The target is elongation factor P.

Target sequence: MAALIEAISIKRKMFFEFEDTPFHCLDAEVSTPTARGGQTLVRLKMRNLITRAVFDKTFKAGDKFKEPDLVMVQASYLYSDGDGSHFMDQESYETLTLDGEMVGDALDFLVEGAIIQIQKFNGNPIGLQLPTHVELEVTYTEPGARGDTASGNVTKPAKLETGIEIRVPLFIKEGEKVKVSTETREFAGRA

Starting minibinder sequence: EPFTAEELRQIVADPDDRERAREKFQMYLDLAKQAKGEQEAEQARLYFIKLMQQLFERFRRKLQ

Folding the sequences together gives this model.
């Protein structure tokens, strides 16, 4: 039997199961009654881990929730096709398939063999987590022209091996690997 | 360009802005260490200045 947790015990960063769905607490506010006999309430700002939607809901302090069966696994990216994006679990060597909604724009940062984390709820994949930075090769960028800094141009566009385009400093050359932030989609350094 | 003392205090007070500034500065240090000559080092410095200016302008919009 999974342990139950009370609403009043749920704090920021905790996970809980509500309506058979895993949620992540983003913020918790406790409301103490001003009238004798009133109930203590807890307002939770909570993210549905499957849909990513954020809700504000109020519960009684004593309302109970299950701790969700959430597991993060490491997986390597294999390829994508009409059935989805396919990954190999690095411990079990099982193939995990995530649909386009689960993967979203993450393919903009994935090359074959890239290691990521896949979150499972009750054994089923519900999403992936990219590393904070990835290293990608520049496939096209113009040389920085002499005098560009005098005109105030300190960046130039660069096309990366996954097909996306970012702005890079002028000294970056074709064939070079660069670090890219998966959070901001911006140049984050040399590899 | 002019950061006032108050603006600097407010950047430091916001954890997300503080982390963004720290990340930009760390990237600059790495780029300067890796620079192949003075021209690359100067381009890295000017890039960092541009990134900080962008962070500052975003911060000013938050103040109004």
């Amino acid at each position: 039997m999974a342990a139950l947790i009370e609403a009043i015990s749920i704090k920021r960063k905790m996970f809980f199961e509500f309506e058979d769905t895993p949620f992540h607490c983003l913020d918790a506010e406790v409301s103490t009654p001003t009238a004798r006999g009133g109930q203590t309430l807890v307002r939770l700002k909570m993210r549905n881990l499957i849909t990513r939607a954020v809700f504000d809901k109020t519960f009684k302090a004593g309302d109970k929730f299950k701790e969700p069966d959430l597991v993060m696994v490491q997986a390597s990216y294999l390829y994508s096709d009409g059935d989805g994006s396919h990954f190999m679990d690095q411990e079990s060597y099982e193939t995990l398939t995530l649909d386009g909604e689960m993967v979203g724009d993450a393919l903009d940062f994935l090359v074959e063999g890239a290691i990521i984390q896949i979150q499972k709820f009750n054994g089923n994949p519900i999403g992936l987590q990219l590393p904070t930075h990835v290293e990608l090769e520049v496939t096209y960028t113009e040389p920085g022209a002499r005098g560009d800094t005098a005109s105030g141009n300190v960046t130039k566009p660069a096309k990366l091996e996954t097909g996306i385009e970012i702005r890079v400093p002028l000294f970056i050359k074709e064939g070079e690997k660069v670090k890219v932030s998966t959070e901001t989609r911006e140049f984050a350094g040399r590899a | 360009e002019p950061f006032t003392a108050e603006e600097l205090r407010q950047i430091v007070a916001d954890p997300d802005d503080r982390e963004r500034a720290r990340e930009k500065f760390q990237m600059y240090l790495d780029l300067a260490k890796q620079a192949k000559g003075e021209q690359e080092a100067e381009q890295a410095r000017l890039y960092f200045i541009k990134l900080m200016q962008q962070l500052f302008e975003r911060f000013r919009r938050k103040l109004q």

All structures and effects on binding here are presumably sensible estimates from structure prediction, not measurements.

Trial 1 combines the binder mutations M27F and Q43W, and the variant is predicted to bind more weakly than the starting design. Originally, M27 on helix 2 lies against target F187, A188 and G189, while Q43 on helix 3 meets target F171. The bulky rings may fit poorly, but the variant cannot be placed reliably, and the starting design remains the current lead.

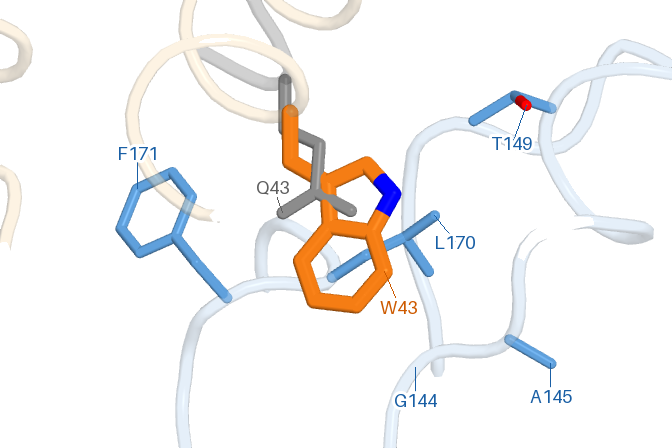
Q43W near target T149, L170 and F171, with the old side chain gray, the new one orange and target residues blue. Here and below, any dashes link polar atoms that lie close in one sampled model; the text follows the consensus of the predictions, so the two can differ.

In trial 2, M27F, E40F and Q43L together are computed to be strongly unfavorable. In the current lead, E40 on helix 3 touches target F171 and forms a salt bridge with target R190, a charge pairing that phenylalanine cannot make. That loss may contribute, although no dependable complex emerges and the three effects cannot be separated.

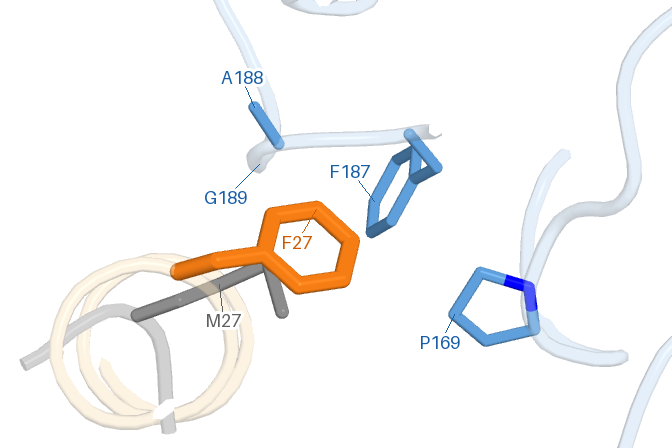
M27F overlaid on the earlier pose, beside target P169, F187, A188 and G189.

Trial 3 introduces Y47E, and the binder is predicted to bind far more weakly. Its Y47, on helix 3, had rested against target T155, P169 and F187. The new contacts are uncertain, but a charged carboxylate is probably a poor substitute for an aromatic ring on this largely nonpolar patch.

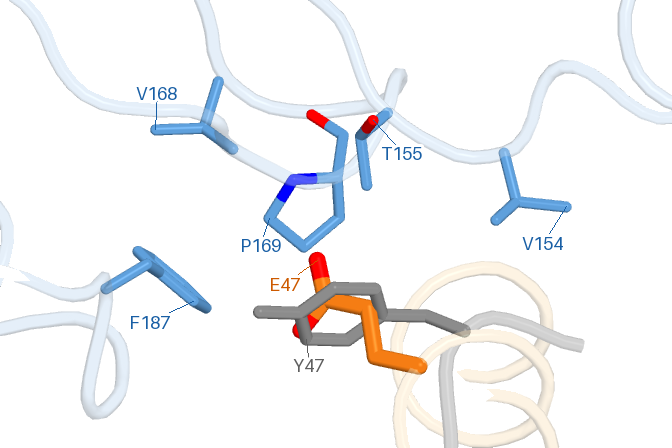
Y47E overlaid on the earlier pose, near target T155, P169 and F187.

Trial 4 brings together L31T, A44Y and Y47F, a set computed to be strongly unfavorable. In the current lead, L31 on helix 2 contacts target F171, F187 and R190, and A44 on helix 3 just grazes that same F171. Threonine may cover too little of this surface, or tyrosine may crowd it, but the variant's placement is unreliable and no mutation is isolated.

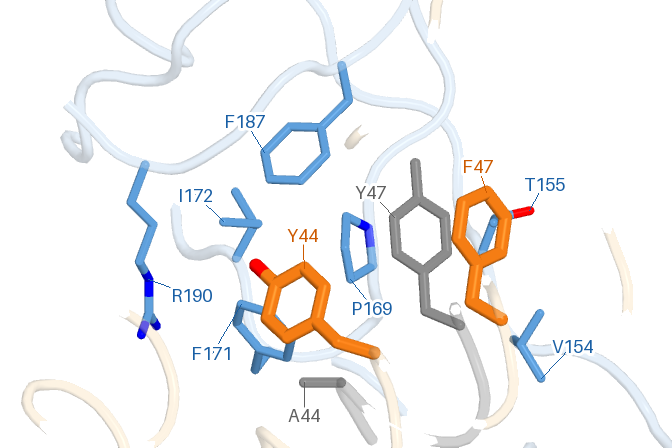
Y47F and A44Y overlaid on the earlier pose, near target P169, F171 and F187.

With L31K alone, the binder in trial 5 is predicted to bind much more weakly. Leucine had supplied a branched hydrocarbon next to target F171 and F187. Lysine would bring a positive charge toward those rings and the similarly charged target R190, which plausibly explains why no clear binding mode remains.

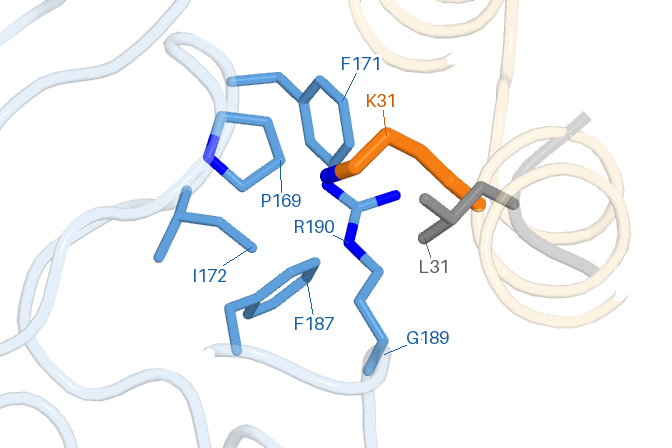
L31K overlaid on the earlier pose, among target F171, F187 and R190.

Trial 6 tests Q43K, which is computed to be highly unfavorable. The binder's neutral glutamine had lain against target F171, whereas the lysine's position is unresolved. A longer, charged side chain may suit this spot poorly, although the contacts do not establish why.

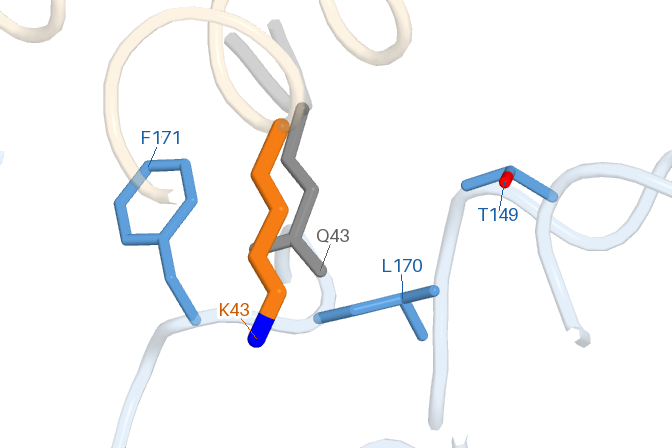
Q43K overlaid on the earlier pose, beside target T149, L170 and F171.

Trial 7 combines L31F, E40M and L46M, giving a variant predicted to bind far more weakly. The mutations enlarge the side chain facing target F171 and F187, remove the charge paired with target R190, and alter helix 3 where it meets target T149. No trustworthy complex results, suggesting that hydrophobicity alone is not enough across these positions.

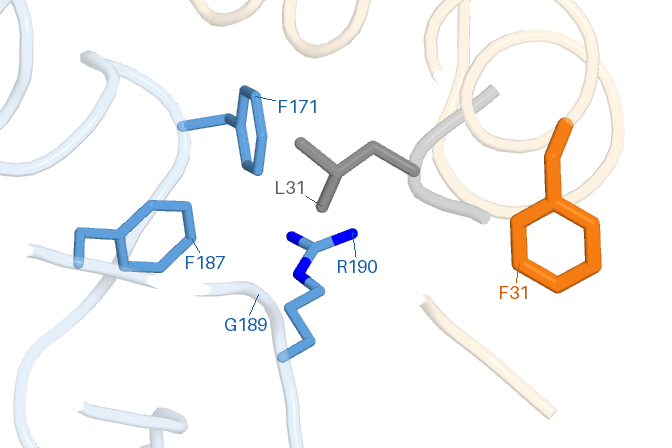
L31F overlaid on the earlier pose, near target F171, F187, G189 and R190.

Trial 8 introduces Y47F alone, and the variant is predicted to bind more tightly, becoming the current lead. F47 keeps the contacts with target T155, P169 and F187 and adds V168. Elsewhere, binder Q43 gains target L170, and binder L46 gains target V154. Removing the hydroxyl probably lets the ring settle better into the nonpolar patch. The loss in trial 4 therefore points to L31T, A44Y or both.

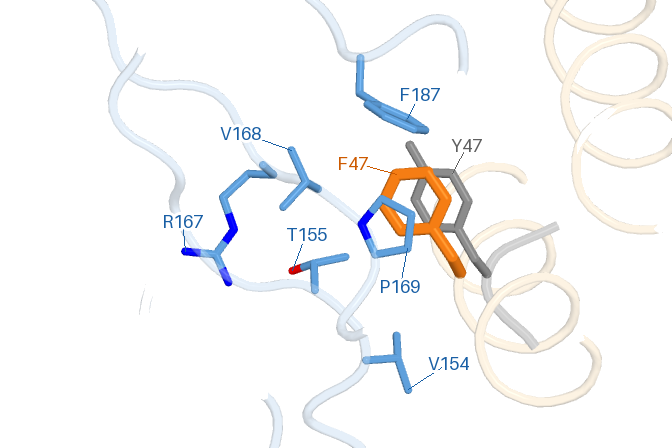
Y47F among target T155, V168, P169 and F187.

In trial 9, L31M, A44L and F47Y are jointly computed to be strongly unfavorable. Restoring the hydroxyl beside target V168 and P169 presumably undoes the previous gain. Yet the starting design accommodates tyrosine, while this variant has no reliable placement, so one or both changes near target F171 probably add to the cost.

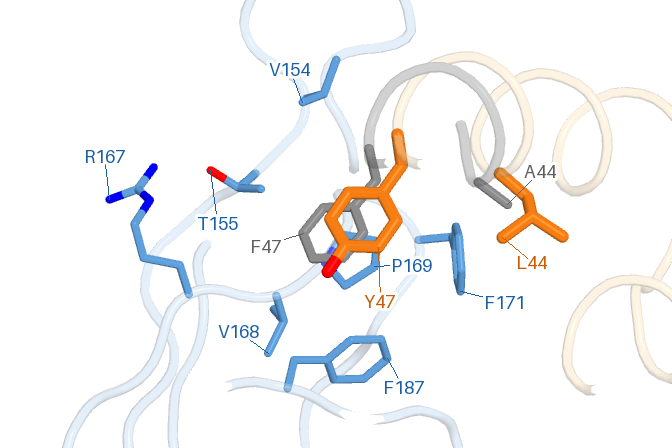
F47Y and A44L near target V168, P169, F171 and F187.

Trial 10 pairs K36I with K50Q, and the result is predicted to bind much more weakly. In the current lead, K36 occupies a loop without lasting target contact, and K50 on helix 3 leans on target V154. The variant's arrangement is uncertain, and these sparse contacts do not explain so large a loss.

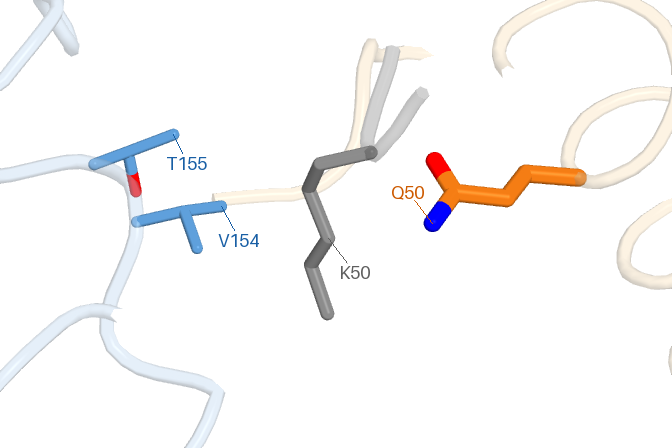
K50Q overlaid on the earlier pose, beside target V154 and T155.

Trial 11 pairs D17F with K50E, a combination computed to be favorable, and both enter the current lead. Binder position 17, on helix 2, makes no persistent target contact before or after, while E50 touches target V154 as lysine did. The methylene groups of either side chain could serve there, but glutamine has them too. The contacts thus leave the gain unexplained, and neither mutation can be credited alone.

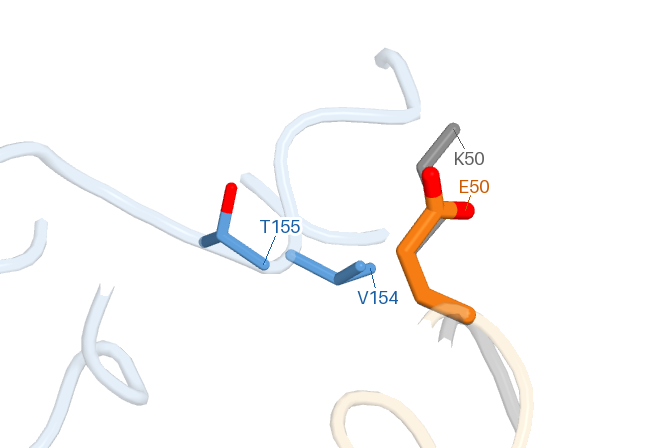
K50E beside target V154 and T155.

With F47E and E50F, the binder in trial 12 is predicted to bind more weakly. In the current lead, F47 contacts target T155, R167, V168, P169 and F187, but the variant moves to another surface. There, binder E47 forms a salt bridge with target R43 and a hydrogen bond to target T58, while binder F50 lies against target E29, V30, S31, L41, V42, R43 and T58. The move is consistent with the ring at position 47 anchoring the original site.

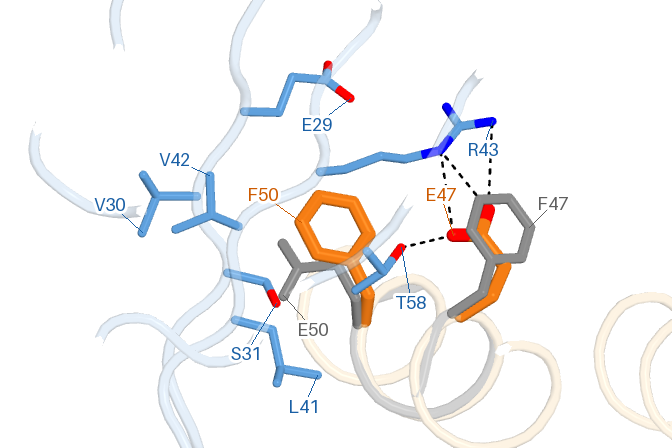
E50F and F47E near target E29, L41, R43 and T58, with the old binder overlaid on the new pose.

Trial 13 makes Q39E, Q43V and A44I on helix 3, which together are computed to be highly unfavorable. In the current lead, Q39 has no regular partner, A44 only brushes target F171, and Q43 both touches that residue and hydrogen bonds to its backbone. Valine's side chain cannot make this bond, and two β-branched residues may weaken the helix, though the variant's placement is too doubtful to confirm either explanation.

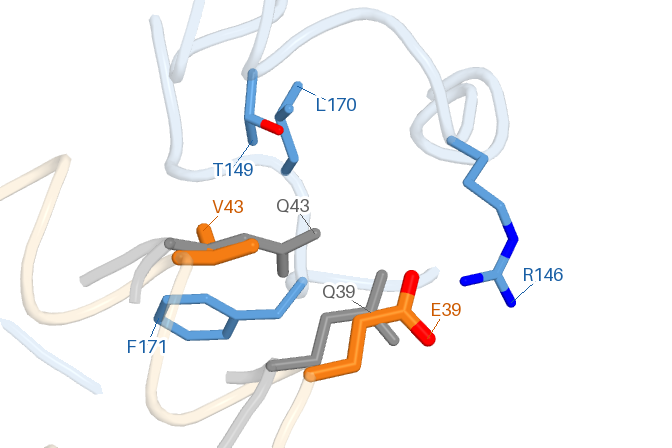
Q43V and Q39E near target R146, T149, L170 and F171.

Trial 14 combines R22A, G37S and L46Q, and the variant is predicted to bind more tightly, so all three carry forward. Binder positions 22, on helix 2, and 37, in a loop, have no consistent target partner in either form. Q46 retains leucine's contact with target V154 but loses target T149. A polar side chain appears tolerable here, but the contacts do not account for the improvement.

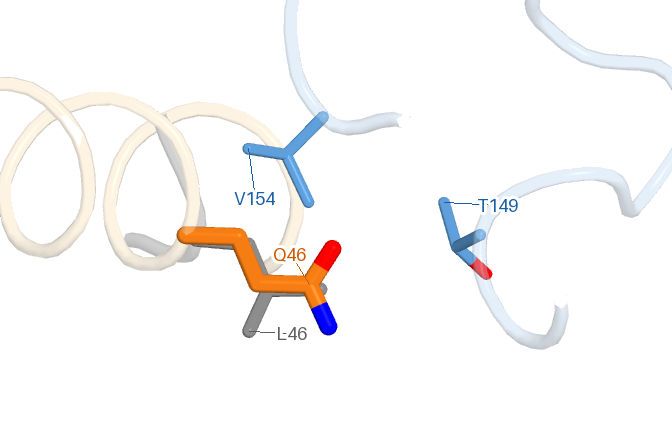
L46Q beside target T149 and V154.

Trial 15 tests E40D, which is computed to be unfavorable. Binder D40 still touches target F171, but the salt bridge with target R190 disappears. Aspartate has the same charge as glutamate and one methylene fewer, so reach is the likely issue.

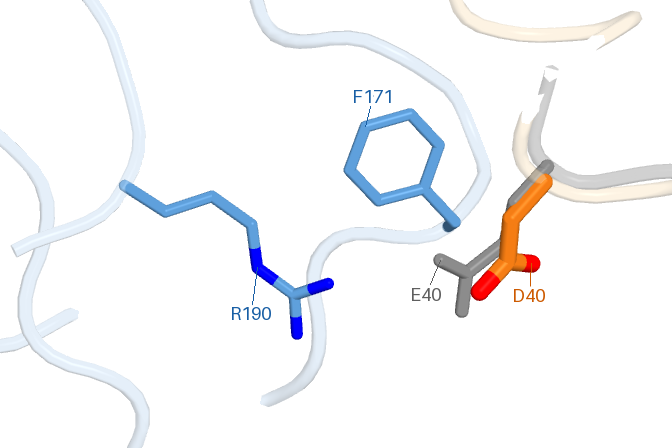
E40D beside target F171 and R190.

The best design is that of trial 14, which carries D17F, R22A, G37S, L46Q, Y47F and K50E. Its interface is modelled with confidence, and it is predicted to bind far more tightly than the starting design.

Final sequence: EPFTAEELRQIVADPDFRERAAEKFQMYLDLAKQAKSEQEAEQARQFFIELMQQLFERFRRKLQ

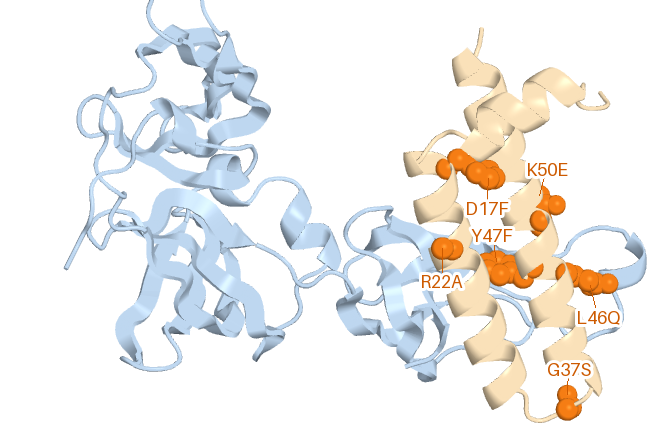
The final complex, with the target pale blue, the binder pale orange and side chains that differ from the start as orange spheres.

Against this target, the predictions favor a binder that covers the nonpolar surface around target V168, P169, F171 and F187. The clearest preference is for phenylalanine at binder position 47, ahead of tyrosine and well ahead of glutamate. Binder L31 and M27 extend the hydrophobic contact, and A44 stays small, although positions 27 and 44 are tested only in combinations.

Around this core, the predictions favor a glutamate at binder position 40, long enough to reach target R190, and a glutamine at 43 to hydrogen bond with the backbone of target F171. Binder Q46 and E50 show that polar side chains can be accommodated beside target V154. Binder R20 and K24 form modelled salt bridges with target E183 and E186, respectively, while binder E19 and E23 sit near the like-charged E183; none of these four is tested. The predictions discourage lysine at binder positions 31 and 43, a shorter acid at 40 and loss of the ring at 47. Every combination that adds hydrophobic bulk around target F171 is also computed to be unfavorable.